Two kinds of chemistry sit side by side at this site, and a binder has to satisfy both. Part of the surface is greasy, built from valine, isoleucine and leucine, and rewards side chains that shed water. Around it lie charged groups of both signs, basic in some places and acidic in others, so a charge that is welcome at one spot can be repelled a short distance away.

The target is the HTH marR-type domain-containing protein from Pseudomonas, whose family is known for DNA-binding regulators of transcription. Everything here, structures and gains and losses alike, is a computational estimate, not a laboratory measurement.

Target sequence: MLDLKNTVAQRQAMQSFFFGYQAFTAKADEMLSRRGFSRVHQRILFFVAGSPGISHKELLEALGVTKQAANPPVRQLIEKDMLVVESDAEDKRKRKLRLTSHGAKLEQLLRREQVKLLQRAFDEAGEAAVEGWMKINQTLAGQERQRESSRKDGST

Starting binder, a minibinder of 85 residues: SPRRATFSEFVRSVRRAFEYFDYIFYSDDGDDDNDDFYESLLEDASDYREAGQPEYAQVYLDLARAVKRGDIARFRRILRLLESQ

This is the structural model for those sequences.
């Protein structure tokens, strides 16, 4: 029965989201920092792992960032042998990204730590809470996709 | 880094720099001038000079010039010459 009409409820909802995310990223942030990487590097590894052969345009869309924000960390990951660039077999003028074995190992290590946290929270919260959490996050993600589509159409 | 690179390590670093340039070159339609990448190559040249490897530093200066001009063919040609050794 959380009603966002008063300041206490508003702060509780926002703090719950903020601190949950902070806990979600804490261990991965430590692991990344030791390697000279940041959250954007992990996000790149994550999306490339989930979509081997992802194009530059597709990666930018998944990250929701500008080229200027994404290009330096992409370069760093190539430089550190976490990513490899491939020509498309069907179109030699296209380039796509794949994880190296080192990149895949790092992505798996980071993902395993975050999945451990999620799984423990899911087990404690129960199925109904997990379904609600998924629905809320999918709703928020859908609103952001709509805002980005309107912004691009309106600015072009 | 003050540590000297082996030739194999040097060539590998140039190949990875080419992979990045190639990726951006074919993914960008000429929007940016690659200032950040250009500057990073200059820093690499400085690092090789400080490590006592001015010949590798000079290659990185040539690579930086190719990036500044958008000359991927020249960058690739430099890499191919190194790989033929």
């Amino acid at each position: 029965m959380l009603d966002l009409k008063n300041t206490v409820a508003q702060r509780q909802a926002m703090q719950s989201f903020f601190f949950g995310y902070q806990a979600f990223t804490a261990k991965a942030d430590e692991m990344l920092s030791r390697r000279g990487f940041s959250r954007v590097h992990q996000r790149i590894l994550f999306f490339v792992a989930g979509s081997p052969g992802i194009s530059h345009k597709e990666l930018l869309e998944a990250l929701g960032v500008t080229k200027q924000a994404a290009n330096p960390p992409v370069r760093q990951l190539i430089e550190k042998d976490m990513l490899v660039v491939e020509s498309d077999a069907e179109d030699k003028r296209k380039r796509k990204l794949r994880l190296t074995s080192h990149g895949a190992k790092l992505e798996q290590l980071l993902r395993r730590e975050q999945v451990k946290l999620l799984q423990r929270a899911f087990d404690e919260a129960g199925e109904a809470a997990v379904e609600g959490w998924m629905k809320i996050n999918q709703t928020l993600a859908g609103q952001e996709r709509q805002r980005e589509s309107s912004r691009k159409d309106g600015s072009t | 880094s003050p540590r000297r690179a082996t030739f194999s390590e040097f060539v590998r670093s140039v190949r990875r720099a080419f992979e990045y340039f190639d990726y951006i070159f074919y993914s960008d339609d000429g929007d940016d001038d690659n200032d950040d990448f250009y500057e990073s190559l200059l820093e690499d040249a400085s690092d090789y000079r400080e490590a006592g490897q001015p010949e590798y530093a000079q290659v990185y200066l040539d690579l930086a010039r190719a990036v500044k001009r958008g000359d991927i063919a020249r960058f690739r040609r430099i890499l191919r010459l190194l790989e033929s050794q």

On the target, the greasy part includes V74, I78, V84, V85 and L97. The basic residues are K67, R75, R93 and R95, and the acidic ones are E79 and D81. The binder meets this surface mostly with its helix 1 and helix 2. Each mutant below is compared with the baseline, meaning the best design so far.

Trial 1: R16N

Problem: Binder residue R16 sits on helix 1. The mutation R16N replaces a long, positively charged side chain with a shorter, neutral, polar one. Can asparagine do the job of arginine here?

Solution: The predicted effect is negative, and the starting design remains the baseline. In the baseline, R16 lies against target residues I78, E79 and D81 and forms a salt bridge with D81. In the mutant, N16 keeps contact only with E79, hydrogen-bonding to its backbone. Binder residues E19, Y23 and D33 pick up new contacts, but these don't make up the difference. The likely reason is the lost charge pairing with D81.

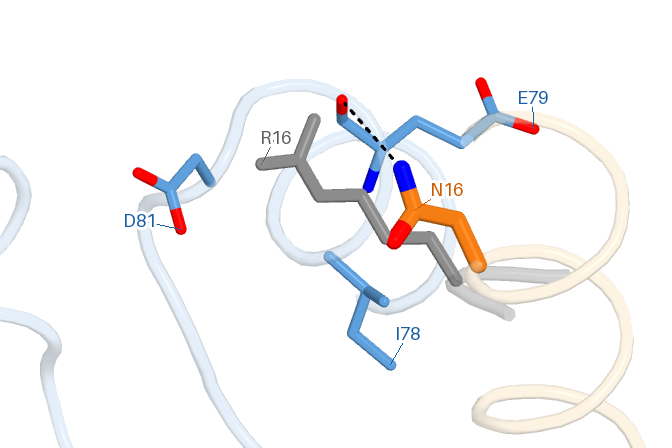
Close-up of R16N, with the old side chain in gray, the new one in orange and target residues I78, E79 and D81 in blue. Only one of the repeated predictions is pictured each time, with dashes for its possible hydrogen bonds; a bond that most other predictions lack is treated as absent in the text.

Trial 2: Y23L/S40V

Problem: This mutant changes two helices at once. Y23L, on helix 1, swaps an aromatic residue for a smaller aliphatic one, and S40V, on helix 2, swaps a small polar residue for a greasy one. What does the pair do?

Solution: The mutant scores above the baseline and becomes the new baseline. Y23 touches H56, V74, V85 and L97 on the target; L23 keeps all of these except V74. S40 hydrogen-bonds to R75, whereas V40 rests against the same arginine without that bond. Elsewhere, binder residue D33 gains a salt bridge with K67 and a hydrogen bond to N71. Leucine plausibly suits the greasy surface around V85 and L97, but the mutations come together, so neither can claim the gain.

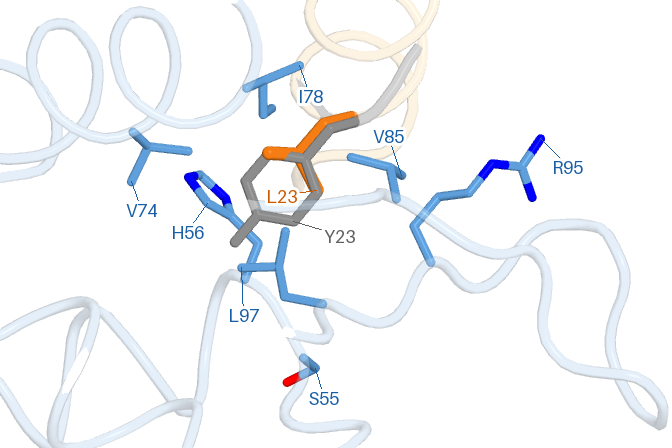
Close-up of Y23L, showing target residues S55, H56, V74, I78, V85, R95 and L97.

Trial 3: D28L/V40M

Problem: D28L puts a greasy side chain in place of an acid in the loop after helix 1. V40M lengthens the greasy side chain on helix 2. Does more hydrophobic reach pay off?

Solution: Computed binding goes down sharply, and the baseline stands. On paper the mutant gains contacts: D28 has no lasting partner on the target, while L28 reaches H56, and M40 touches P72 as well as R75. Binder residue D44 also forms a salt bridge with R75. The contacts therefore don't explain the large drop, and the two mutations can't be separated. The lesson is a caution: a longer list of contacts doesn't guarantee a better prediction.

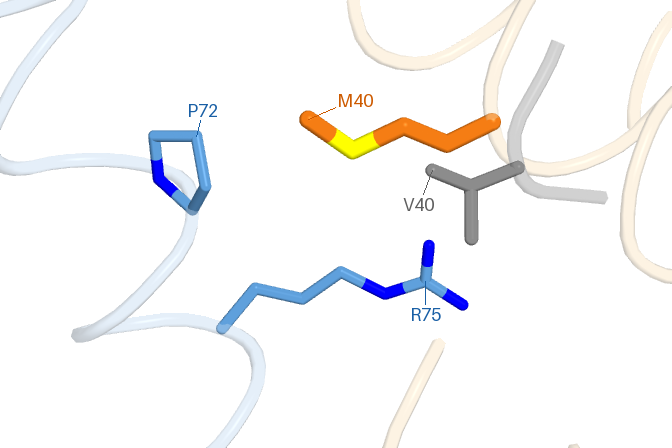
Close-up of V40M, showing target residues P72 and R75.

Trial 4: D31K

Problem: D31 lies at the start of helix 2, in a stretch of the binder rich in aspartate. D31K reverses its charge. Does the sign matter at this position?

Solution: Hardly at all: the mutant scores level with the baseline, which is kept. Neither D31 nor K31 holds a lasting contact with the target in these models. That fits the flat result, since a side chain without a partner has little to gain or lose directly.

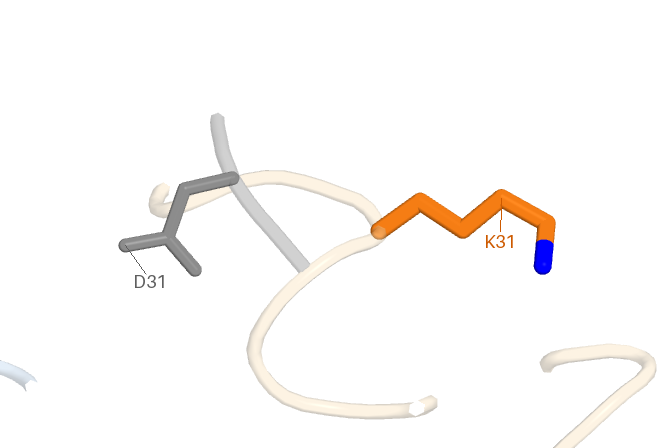
Close-up of D31K, with the old binder laid onto the new pose and no target residue close enough to be drawn.

Trial 5: D29E/V40A

Problem: D29E, in the loop between helices 1 and 2, keeps the negative charge but adds length. V40A trims the side chain on helix 2 to a stub. How does the combination fare?

Solution: The predicted effect is neutral, so the baseline doesn't change. D29 rests against K67 on the target; E29 instead hydrogen-bonds to K67 through its own backbone. V40 lies against R75, and A40 only grazes it. The salt bridge between binder residue D33 and K67 disappears, yet so does the proximity of two positive charges, R76 on the binder and R95 on the target. Small gains and losses may cancel, but the pair can't show what each mutation does alone.

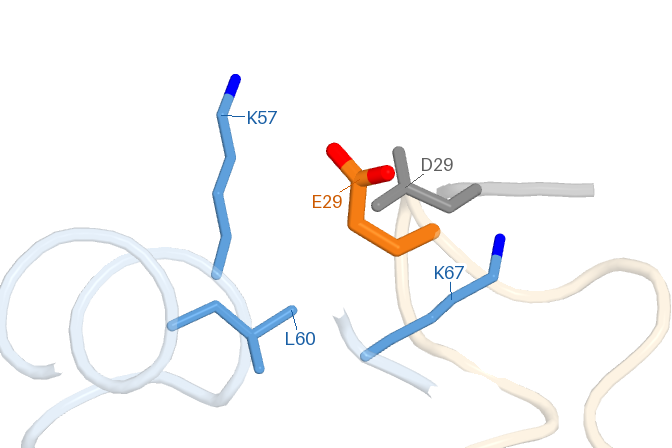
Close-up of D29E, showing target residues K57, L60 and K67.

Trial 6: E19M

Problem: E19 is on helix 1. E19M exchanges a charged side chain for a flexible, greasy one of similar length. Which does the surface opposite prefer?

Solution: The mutation is predicted to boost binding, and the mutant becomes the new baseline. E19 touches only V85, whereas M19 spreads over I78, V84 and V85. Binder residue D29 also gains a salt bridge with K67. The simplest inference is that a greasy side chain suits this greasy patch better than a charged one, which has to give up water to sit there.

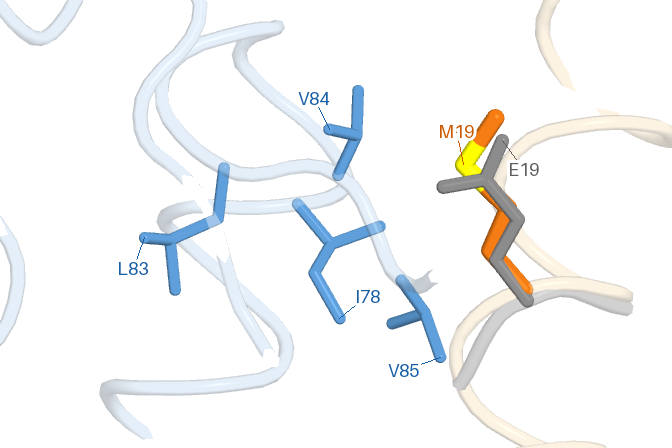
Close-up of E19M, showing target residues I78, L83, V84 and V85.

Trial 7: L23G/D32N

Problem: L23G removes the whole side chain from a helix 1 position. D32N, on helix 2, neutralizes an acid while barely changing its size. What becomes of the mutant?

Solution: It scores far below the baseline, which is retained. L23 covers H56, V85 and L97 on the target, while D32 only brushes Q68. For the mutant, the prediction no longer settles on a reliable placement of the binder, so its new contacts can't be read. Losing the greasy side chain at 23 is the likelier cause, because glycine offers nothing to fill that space and also loosens helices. Still, the two mutations arrive together.

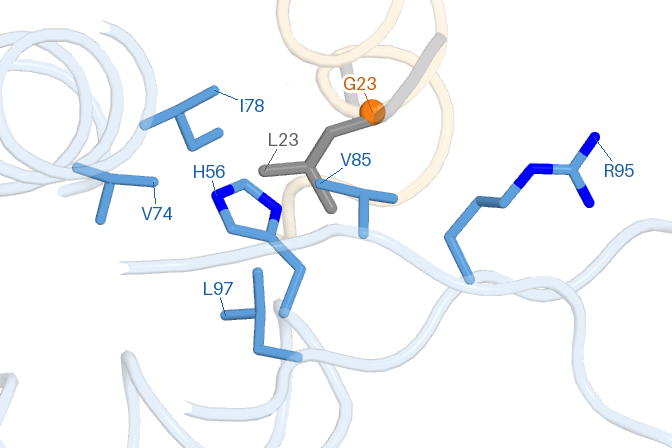
Close-up of L23G, with the variant laid onto the earlier design's pose and target residues H56, V74, I78, V85, R95 and L97 shown.

Trial 8: D44R

Problem: D44 is on helix 2, near target residues of both charges. D44R turns a short acid into a long base. Which sign fits better?

Solution: Computed binding goes up, and R44 joins the baseline. In the previous baseline, D44 sits close to E79, negative beside negative. R44 instead lies against E79 and forms a salt bridge with it. The price is a new proximity to R75, positive beside positive. Overall, the prediction suggests that pairing with E79 outweighs crowding R75.

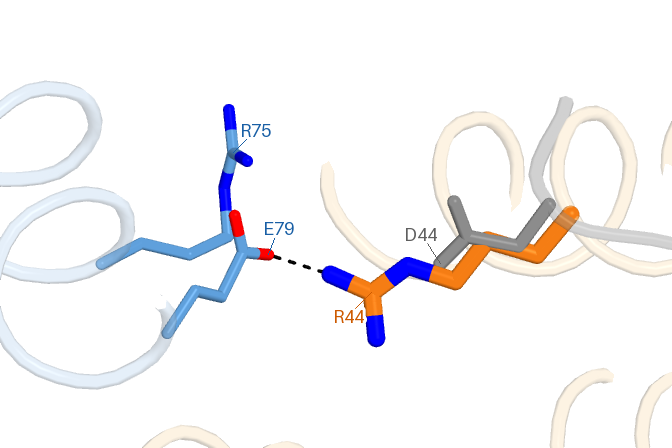
Close-up of D44R, showing target residues R75 and E79.

Trial 9: D36E

Problem: D36 is on helix 2. D36E keeps the charge and makes the side chain slightly longer. Is the extra reach useful?

Solution: The predicted effect is neutral, and the baseline carries on. D36 has no lasting contact with the target, and E36 does no more than graze P72. A faint touch between an acid and a proline offers no charge pairing, which is consistent with the result.

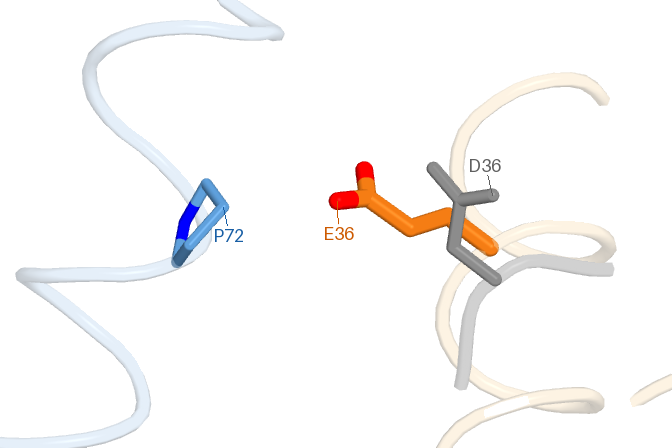
Close-up of D36E, showing target residue P72.

Trial 10: M19V/Y20F

Problem: These are neighbors on helix 1. M19V shortens a greasy side chain, and Y20F strips the hydroxyl from an aromatic ring. Can the patch spare both?

Solution: The mutant scores below the baseline and is set aside. M19 touches I78, V84 and V85; V19 loses V84. Y20 touches N71, R75 and I78, and F20 keeps these while adding V74. Binder residue S27 also gains a hydrogen bond to H56. The shorter reach of valine may contribute, as may the missing hydroxyl, but this mutant can't tell them apart.

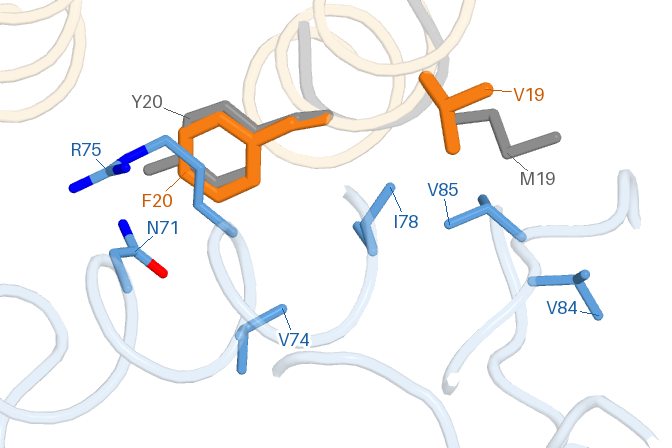
Close-up of M19V and Y20F, showing target residues N71, V74, R75, I78, V84 and V85.

Trial 11: G30D

Problem: G30 is in the loop leading into helix 2. G30D adds a negative charge where there was no side chain. Does the added acid find a use?

Solution: It finds a partner but no reward: the mutant scores about the same as the baseline, which stays. G30 has no lasting contact, while D30 forms a salt bridge with K67. One possible reason is that D29 already pairs with this lysine, leaving little for a second acid to add.

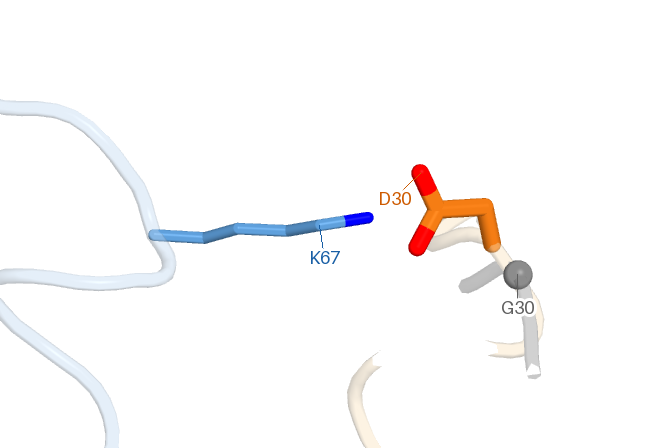
Close-up of G30D, showing target residue K67.

Trial 12: L81R

Problem: L81 is on helix 4, near the end of the chain. L81R replaces a greasy side chain with a charged one. Does the target notice?

Solution: Apparently not, as computed binding is essentially unchanged and the baseline holds. Neither L81 nor R81 has a lasting contact with the target, which fits the neutral estimate.

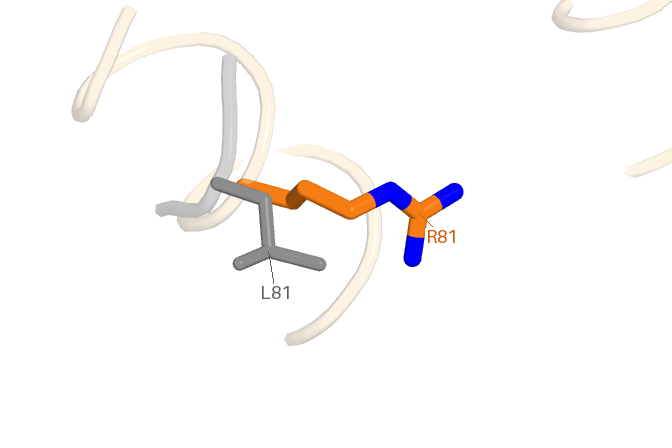
Close-up of L81R, with no target residue close enough to be drawn.

Trial 13: Y20T

Problem: Y20T returns to helix 1, keeping a hydroxyl but removing the aromatic ring. Is the hydroxyl enough?

Solution: No, the mutation is predicted to diminish binding strongly, and the baseline keeps Y20. Tyrosine covers N71, R75 and I78, but T20 reaches only R75. A new hydrogen bond from binder residue S27 to K67 doesn't compensate. The loss of the large aromatic surface is the likely reason.

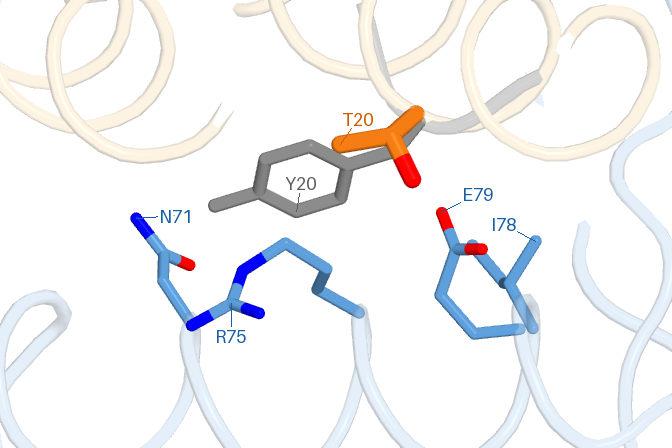
Close-up of Y20T, showing target residues N71, R75, I78 and E79.

Trial 14: R44V

Problem: R44V places a neutral, greasy side chain at the helix 2 position already seen as aspartate and arginine. Does this position need a charge?

Solution: The predicted effect is negative, so R44 stays in the baseline. R44 lies against E79 and forms a salt bridge with it, despite being near R75. V44 removes that unfavorable proximity, but it also loses all lasting contact with the target. This supports the inference that the positive charge earns its place through E79.

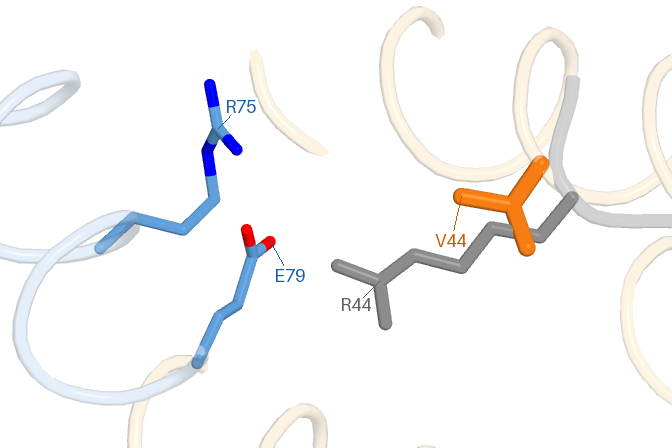
Close-up of R44V, showing target residues R75 and E79.

Trial 15: L23V

Problem: L23V trims a greasy helix 1 side chain by a single carbon. Is such a small change tolerated?

Solution: Not without cost: the mutant scores below the baseline, which remains in place. L23 touches H56, V85 and L97, while V23 keeps H56 and V85 but loses L97. Binder residue M19 also lets go of V84. Here the mutation stands alone, so the drop belongs to it, probably because valine is too short to cover the same greasy surface.

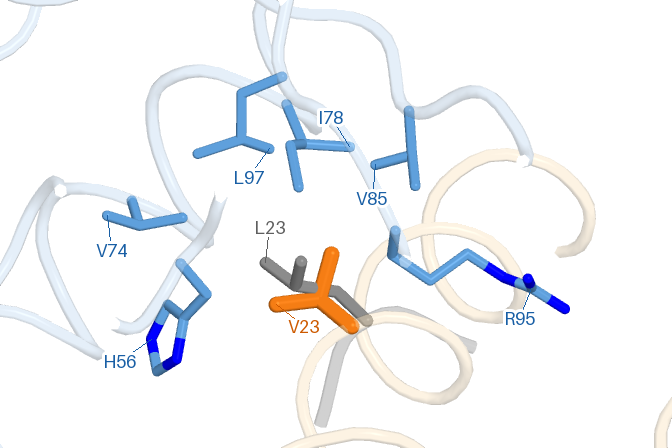
Close-up of L23V, showing target residues H56, V74, I78, V85, R95 and L97.

Trial 16: Y20Q

Problem: Y20Q trades the aromatic ring for a flexible, polar side chain of fair length. Can reach and polarity stand in for the ring?

Solution: The mutant scores far below the baseline, so Y20 is kept. Tyrosine's contacts with N71, R75 and I78 have no readable replacement, because the prediction no longer places the binder reliably. As with threonine, the missing aromatic ring is the likeliest reason.

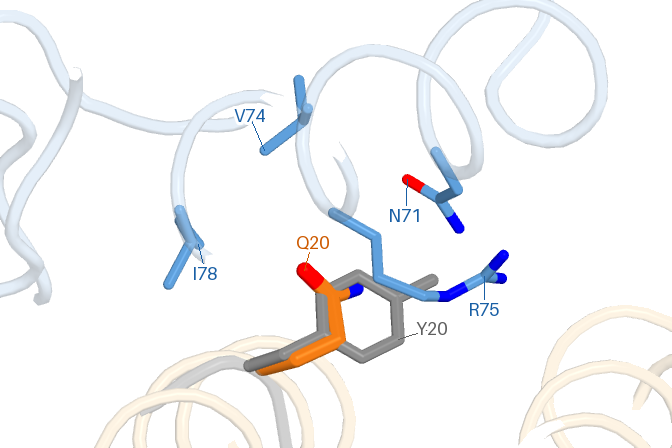
Close-up of Y20Q, showing target residues N71, V74, R75 and I78.

The overall best design

The best design carries Y23L/S40V, E19M and D44R. It scores far above the starting design, and its interface is predicted with confidence.

Final binder sequence: SPRRATFSEFVRSVRRAFMYFDLIFYSDDGDDDNDDFYEVLLERASDYREAGQPEYAQVYLDLARAVKRGDIARFRRILRLLESQ

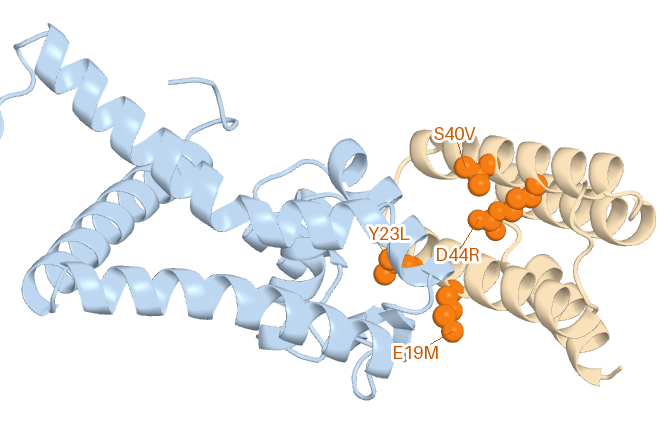
The whole final complex, with the target in pale blue, the binder in pale orange and the side chains that differ from the start as orange spheres.

What this target wants from a binder

The predictions favor a greasy strip on helix 1 of the binder. Position 19 does better with methionine than with glutamate, against I78, V84 and V85. Position 23 favors leucine, which reaches H56, V85 and L97; valine alone is predicted to be worse. Position 20 calls for an aromatic residue: threonine and glutamine both cost a great deal, while phenylalanine was seen only alongside M19V, so the value of tyrosine's hydroxyl stays open.

Around that strip, charges should match their partners. Position 16 favors arginine, facing D81, over asparagine. Position 44 favors arginine, facing E79, over both aspartate and valine. D22 pairs with R95 and D29 with K67 in the final model, but D22 was never varied and D29 was changed only together with V40, so their worth is less certain.

Position 40 is less clear still. Valine rests against R75 there, but every mutation at that position came with another.

What to avoid, according to these predictions, is shortening the greasy side chain at 23, losing the ring at 20, or giving up the positive charge at 16 or 44. Extra contacts are no promise of improvement either: a second acid near K67 adds nothing noticeable. Positions 31, 36 and 81, which have little or no contact with the target, tolerate the mutations tried and offer little predicted gain.